# Nanobody design against an EthD domain-containing protein

The target was an EthD domain-containing protein from Pseudomonadota.

Target sequence: MIKVIGLIKRRPDMTRQQFKDYWLNEHSKLERASLQKNPVQRIVVNFVEDNLVDEAPFDGMVEIYYASIEDMRHQWSSGHDGTMKADEANFCDPNFRIFFLAEEVEIGRKPIP

Starting nanobody, numbered sequentially along the chain: QVQLQESGGGLVQAGGSLRLSCAASGTTVSSYYVGWYRQAPGKERELVAGILSNGTTNYADSVKGRFTISRDNAKNTVYLQMNSLKPEDTAVYYCAVIRPSRRRRYGVDTYWGQGTQVTVSS

In silico complex, binder last:
Amino acid sequence: MIKVIGLIKRRPDMTRQQFKDYWLNEHSKLERASLQKNPVQRIVVNFVEDNLVDEAPFDGMVEIYYASIEDMRHQWSSGHDGTMKADEANFCDPNFRIFFLAEEVEIGRKPIP
Amino acid sequence: QVQLQESGGGLVQAGGSLRLSCAASGTTVSSYYVGWYRQAPGKERELVAGILSNGTTNYADSVKGRFTISRDNAKNTVYLQMNSLKPEDTAVYYCAVIRPSRRRRYGVDTYWGQGTQVTVSS
Repeated sequence: MIKVIGLIKRRPDMTRQQFKDYWLNEHSKLERASLQKNPVQRIVVNFVEDNLVDEAPFDGMVEIYYASIEDMRHQWSSGHDGTMKADEANFCDPNFRIFFLAEEVEIGRKPIP
Repeated sequence: QVQLQESGGGLVQAGGSLRLSCAASGTTVSSYYVGWYRQAPGKERELVAGILSNGTTNYADSVKGRFTISRDNAKNTVYLQMNSLKPEDTAVYYCAVIRPSRRRRYGVDTYWGQGTQVTVSS
């Protein structure tokens, strides 16, 4: 599968909790609708809970899985997710919006006993 | 209790300029996201320009380089300077303040003005 990663920063007038709550309760409705009608296979959202080293410059990381690069390119070139982009004004900083195609390589896995 | 009053709309020839104003009461424009939106007949309302509480701005691609959003905190007012106007810019323009909800655990409250008509003749 092909993965796109998005790094998202909250609006400066929101707390991390407000950002998380909006994503999980409002924005997620649009993400679930996208899963039903688009060639998106899986959506995982990761919220920054604590900084282990330096402070992260973003508040959330979304992982979007596609079955193929062709499916990804089709969806990203079409612009038909305008509703999801419009919703970003409610909780995201539009000046920190980083999305990239990622190569996922598993280095190792601990066997389950 | 949040009220937004738009002004500055009107009829203008293509290539002309207008400055829209959004005067707010019951909220502080520097504390939240303030956006200018527009709606042409038969079309969906679309974001034109926004200004964040930290003063940074964003624009729709269709207006970049022609429109400028700005804020006067002392007057509690947000402006949209519209230059090089085109017939395609004809719409009702709305000011909006989008705040984290105070009434729900999550979500936003969006407050709209009544709108101001902009008509660009060819």

All structures and binding outcomes described here were predicted by computation, and none was measured.

## CDR3 beside target Y22

The predicted effect of G107T was to reduce target engagement relative to the starting design. Binder G107, in CDR3, had only grazed target Y22, and with threonine there the model could not place the binder with confidence. A branched side chain may have crowded the approach to Y22, or the loop may have needed the backbone freedom of glycine. The starting sequence remained the working design.

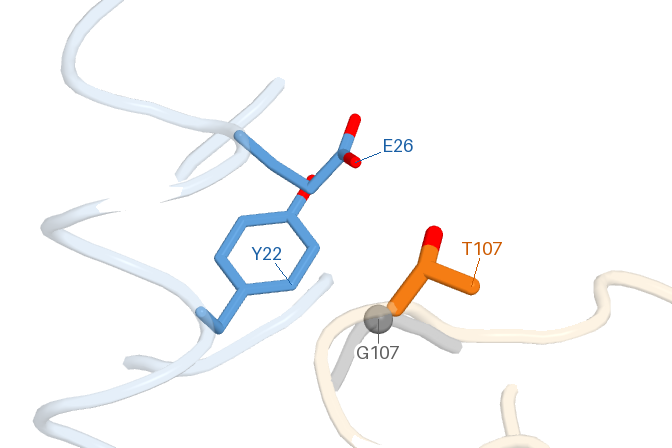
G107T beside target Y22 and E26, with the old residue in gray, the new side chain in orange and target residues in blue. These views use one predicted model apiece and draw its polar contacts as dashes; the text follows the consensus of the predictions, so the two can differ.

## CDR2 and CDR3 around target R11 to D13

According to the model, S53G likely weakened binding by a large margin. Binder S53, in CDR2, had made only faint contact with target P12 and D13, yet the glycine variant had no reliable binding mode. So little contact did not explain the loss, though the added flexibility may have unsettled neighboring binder residues L52 and N54, both of which rested on P12.

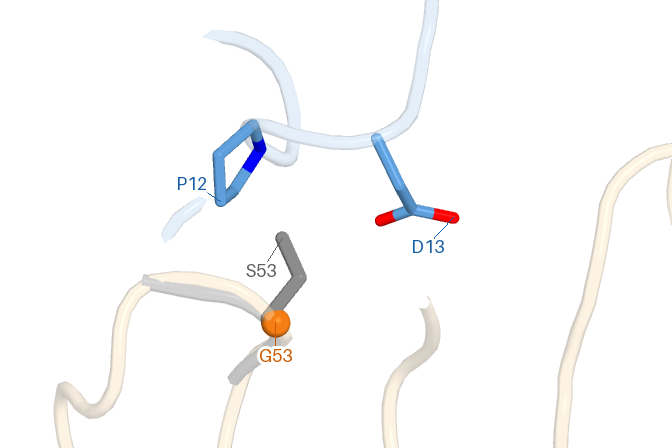
S53G overlaid on the earlier design's pose, with target P12 and D13.

With R99D on the binder, predicted affinity fell far below that of the working design. The CDR3 arginine had just brushed target R11, and the aspartate variant could not be docked convincingly. An acid near R11 might have looked attractive on charge alone, but no dependable pairing emerged. One possible reading was that R99 helped shape its own loop.

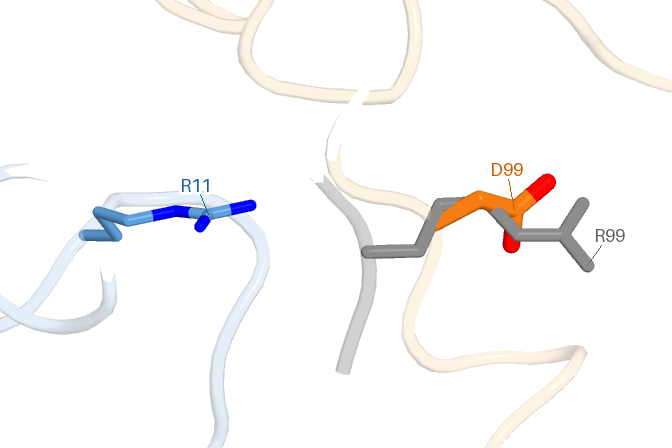
R99D overlaid on the earlier design's pose, with target R11.

All told, the I98N variant was predicted to bind much more weakly. Binder I98, in CDR3, had both packed against target R11 and formed a backbone hydrogen bond to it, whereas the asparagine variant left the complex uncertain. Asparagine could in principle make the same backbone bond, so the loss suggested that the shape and nonpolar surface of isoleucine mattered.

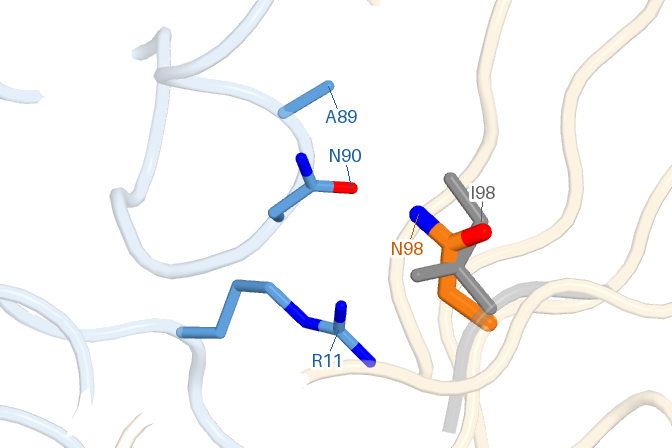
I98N overlaid on the earlier design's pose, with target R11, A89 and N90.

With S53R included, the binder was expected to fall far short of the working design. The light contact of serine with target P12 and D13 gave way to an unresolved placement, despite the chance for arginine to pair with D13. Since removing the side chain had also been costly, bulk could not be the whole explanation. The size and hydroxyl of serine may both have suited this CDR2 turn.

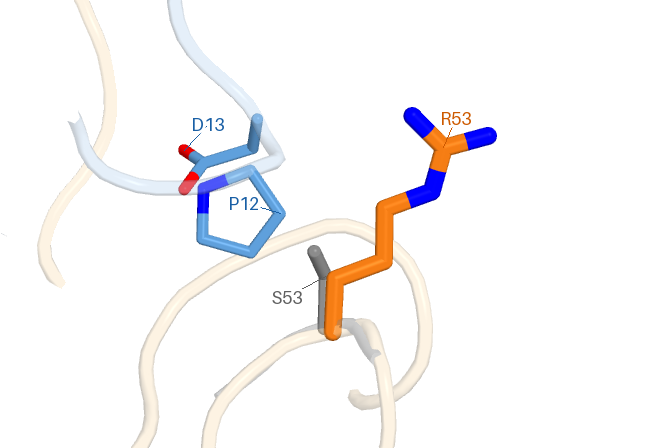
S53R overlaid on the earlier design's pose, with target P12 and D13.

## CDR1 at target D13

What Y32H produced in the model was much weaker binding. Binder Y32, in CDR1, had lain against target D13, and no trustworthy arrangement was found with histidine. Histidine kept an aromatic ring, but a smaller and more polar one, which apparently could not stand in for tyrosine.

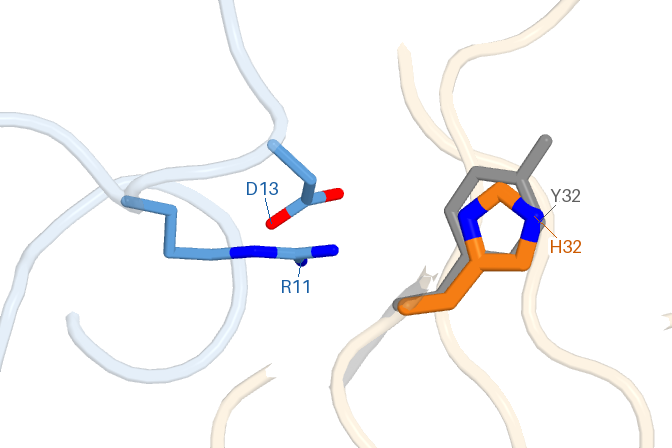
Y32H overlaid on the earlier design's pose, with target R11 and D13.

The computed effect of Y32K was a steep drop in target engagement. Lysine replaced the ring that had rested on target D13 with a flexible, positively charged chain, and the binder's position became doubtful. Any attraction to D13 seemed insufficient to make up for the loss of tyrosine.

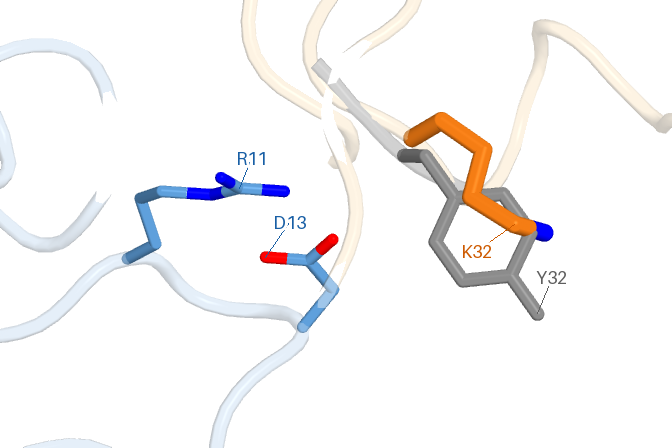
Y32K beside target R11 and D13.

## CDR2 at target N95

The model indicated that T57I likely diminished binding greatly. Binder T57, in CDR2, had formed a backbone hydrogen bond to target N95, and the isoleucine variant had no well-defined fit. The substitution exchanged a hydroxyl for a larger nonpolar group, which may have disturbed the stretch of backbone presented to N95.

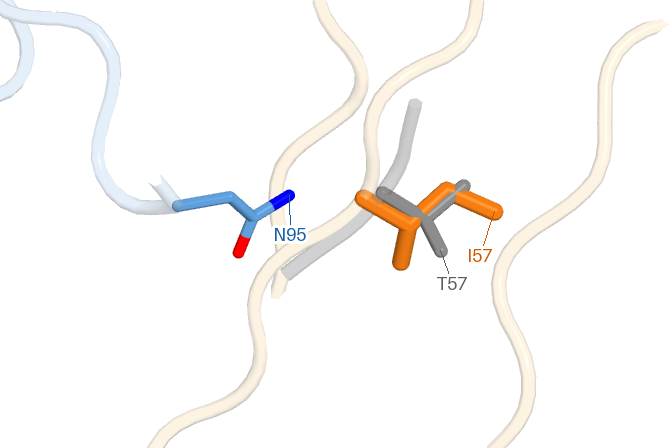
T57I beside target N95.

## CDR3 and CDR1 around target Y22, D13 and A89

For V108T, predicted affinity decreased sharply relative to the working design. Binder V108, in CDR3, had nestled against target Y22 and N90, but the threonine variant could not be positioned reliably. The two side chains are nearly the same shape, with a hydroxyl in place of one methyl. This pointed to a need for nonpolar surface here, perhaps because a partly buried hydroxyl would lack a partner.

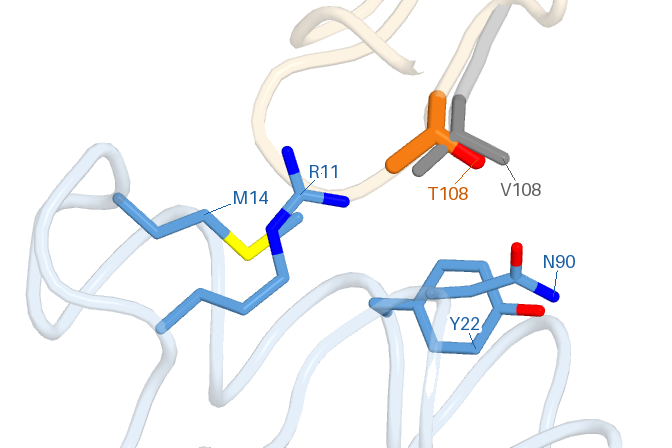
V108T overlaid on the earlier design's pose, with target R11, M14, Y22 and N90.

Overall, the Y32N variant was modelled as a far weaker binder. Asparagine offered hydrogen-bonding groups in place of the tyrosine ring against target D13, but gave no credible complex. Together with histidine and lysine, it suggested that polar groups alone were not enough and that the broad ring of tyrosine was useful.

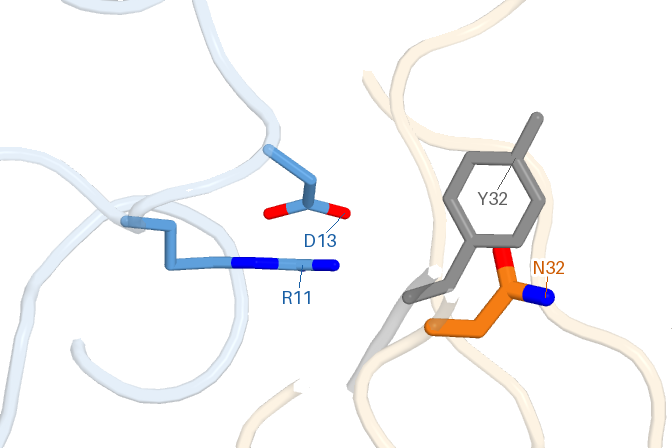
Y32N beside target R11 and D13.

A binder carrying Y33R was expected to underperform the working design badly. Binder Y33, in CDR1, had packed against target A89, and with arginine the model lost confidence in the binding mode. A flat ring plausibly covered the alanine methyl better than a charged chain could, and nearby target R11 may have repelled the new charge.

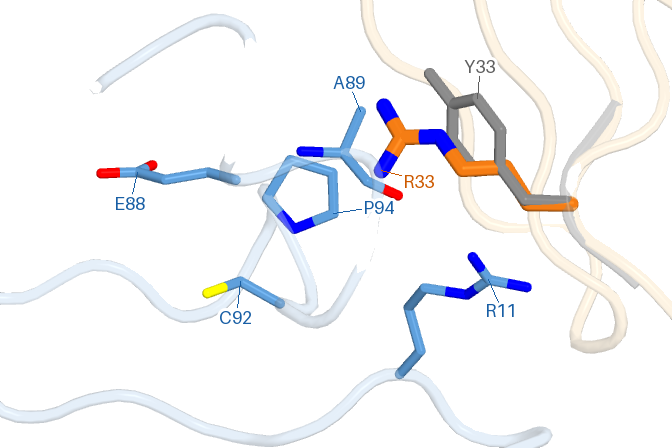
Y33R overlaid on the earlier design's pose, with target R11, E88, A89, C92 and P94.

## CDR2 along the target's loops

What T57S produced was tighter predicted binding. Serine retained the backbone hydrogen bond that binder T57 had made to target N95, so the contacts at this position did not account for the gain. Serine keeps the hydroxyl and drops the methyl branch, and, set against the isoleucine result, this suggested that the position preferred a small polar residue. T57S was carried forward in the working design.

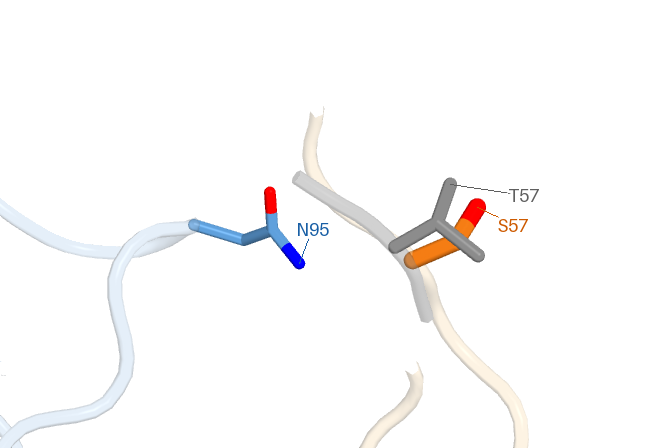
T57S beside target N95.

On this new background, the predicted effect of S53E was greatly reduced engagement. Where binder S53 had skimmed target P12 and D13, glutamate left the docking unsettled. Repulsion from D13 may have contributed, but glycine and arginine had fared poorly too. A specific structural role for serine fitted all three results better than charge did.

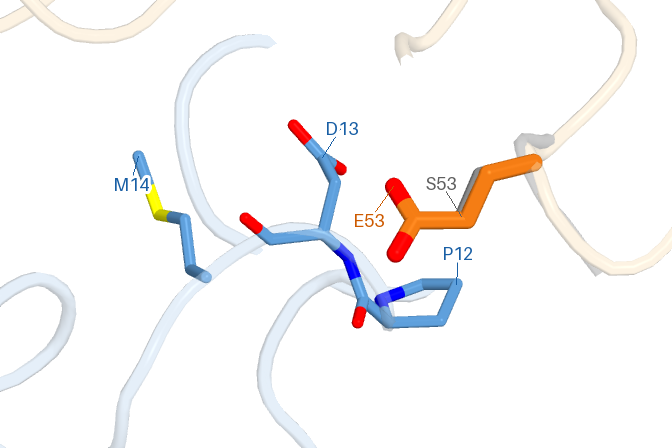
S53E overlaid on the earlier design's pose, with target P12, D13 and M14.

## CDR3 and CDR1 at target R11

Judging from the model, I98Y likely weakened binding severely. In the working design, binder I98 packed against target R11 and N90 and kept its backbone hydrogen bond to R11, while the tyrosine variant had no dependable placement. The ring may have been too large for the space. With asparagine also disfavored, the site appeared to call for a compact aliphatic side chain.

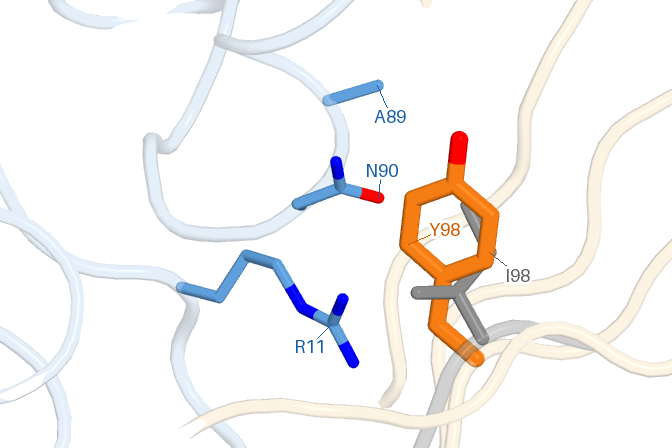
I98Y overlaid on the earlier design's pose, with target R11, A89 and N90.

When Y32H was tried again, now alongside T57S, predicted affinity was far lower than that of the working design. Binder Y32 made only glancing contact with target R11 and D13 in this background, yet histidine again left the complex poorly defined. Direct contact therefore seemed an incomplete explanation, and tyrosine may also have supported the binder's own loops.

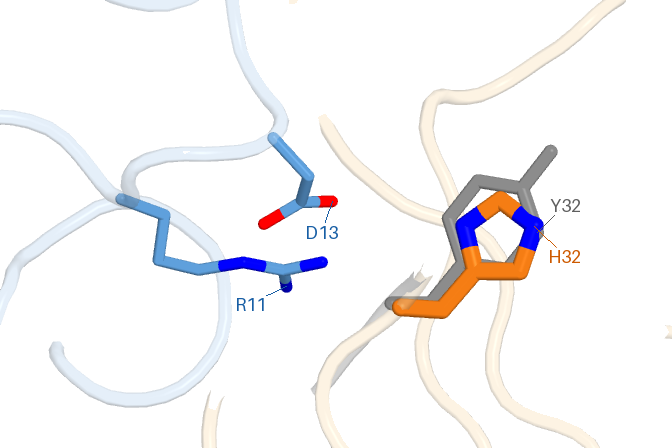
Y32H in the T57S background, overlaid on the earlier design's pose, with target R11 and D13.

## CDR2 at target P12

On balance, the N54L variant was predicted to bind more weakly. Binder N54, in CDR2, had rested on target P12, whereas leucine made no consistent target contact and the binder adopted a different pose. Leucine might seem a natural partner for proline, but asparagine readily adopts the backbone angles of tight turns, and losing it may have reshaped the loop. The working design kept N54.

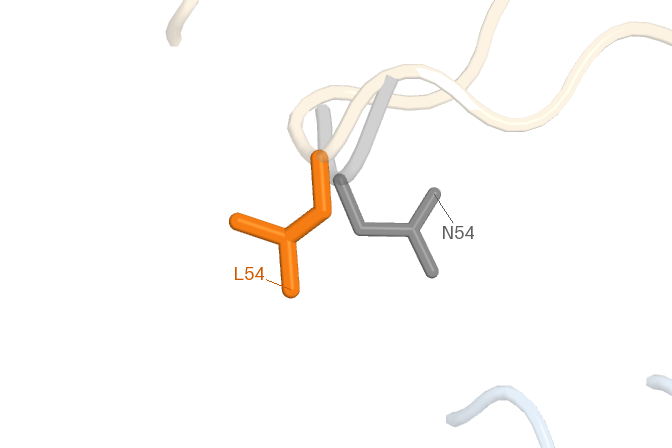
N54L with the old binder overlaid on the new pose, where no target residue is close enough to be drawn.

## CDR3 along target D21 to E26

With Y106G included, the binder was expected to outbind the working design. Binder Y106 had packed against the target helix at D21, N25 and E26, while glycine only lightly touched those residues and Y22. The adjacent binder residue R105, however, gained packing against D21 and a backbone hydrogen bond to N25. Removing the ring and freeing the backbone may have let CDR3 settle closer to this polar surface. Y106G was carried forward.

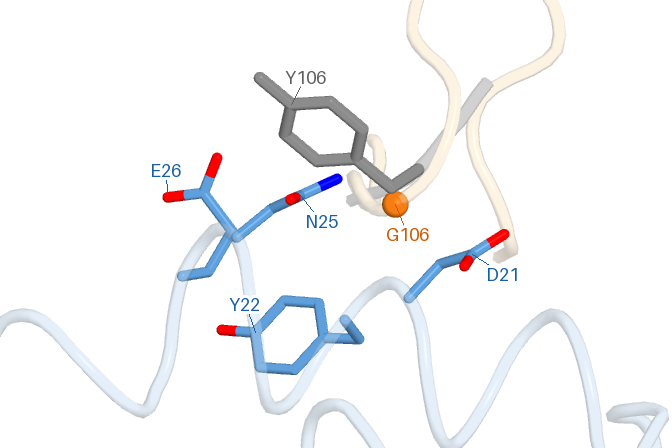
Y106G beside target D21, Y22, N25 and E26.

## The resulting complex

The best design was T57S/Y106G, which was predicted to bind far better than the starting nanobody. Confidence in its modelled interface was moderate.

Final sequence: QVQLQESGGGLVQAGGSLRLSCAASGTTVSSYYVGWYRQAPGKERELVAGILSNGTSNYADSVKGRFTISRDNAKNTVYLQMNSLKPEDTAVYYCAVIRPSRRRRGGVDTYWGQGTQVTVSS

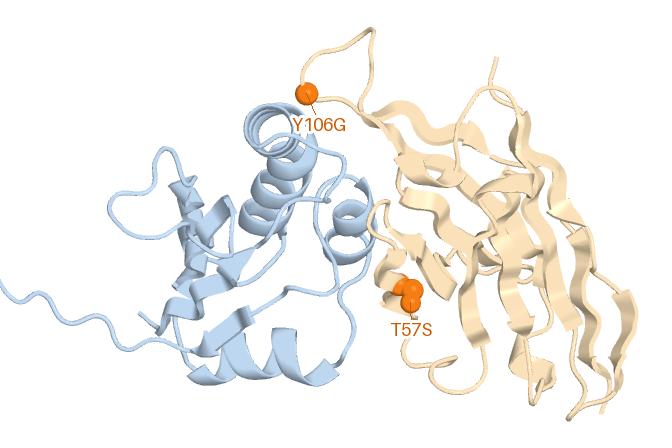
The whole final complex, with the target in pale blue, the binder in pale orange and the T57S and Y106G positions marked as orange spheres.

## What the target wants from a binder

Along the target's helices, the predictions favored a CDR3 that paired positive charges with exposed acids. Binder R105 formed a salt bridge with target D21 and a backbone hydrogen bond to N25, and binder R104 formed a salt bridge with target E26, although neither arginine was substituted. Glycine was preferred over tyrosine at binder position 106 and over threonine at 107. Compact nonpolar side chains suited the adjoining surface, with binder V108 against target Y22 and N90, and binder I98 against N90 with its backbone bonded to R11. Binder P100, also untested, covered target M14 and Q18.

At the target's loops, the predictions favored serine at binder position 57, where the backbone bonded to target N95, along with S53 and N54 near target P12. Binder L52 packed against target P12, D93 and P94, binder N58 against P94, and binder T56 hydrogen-bonded to N95, but alternatives to these were not explored. In CDR1, tyrosine was preferred both at position 32, against target D13, and at position 33, against target R11 and A89.

The predictions argued against polar replacements for binder I98 or V108, a large ring at 98, and bulky nonpolar side chains at 54 or 57. They also disfavored adding a charge simply because an opposite one lay nearby, as in R99D, S53R and Y32K. Sparse contact was a poor guide to which residues could be changed: binder S53, R99 and G107 scarcely met the target, yet every substitution tried at those positions lowered predicted binding.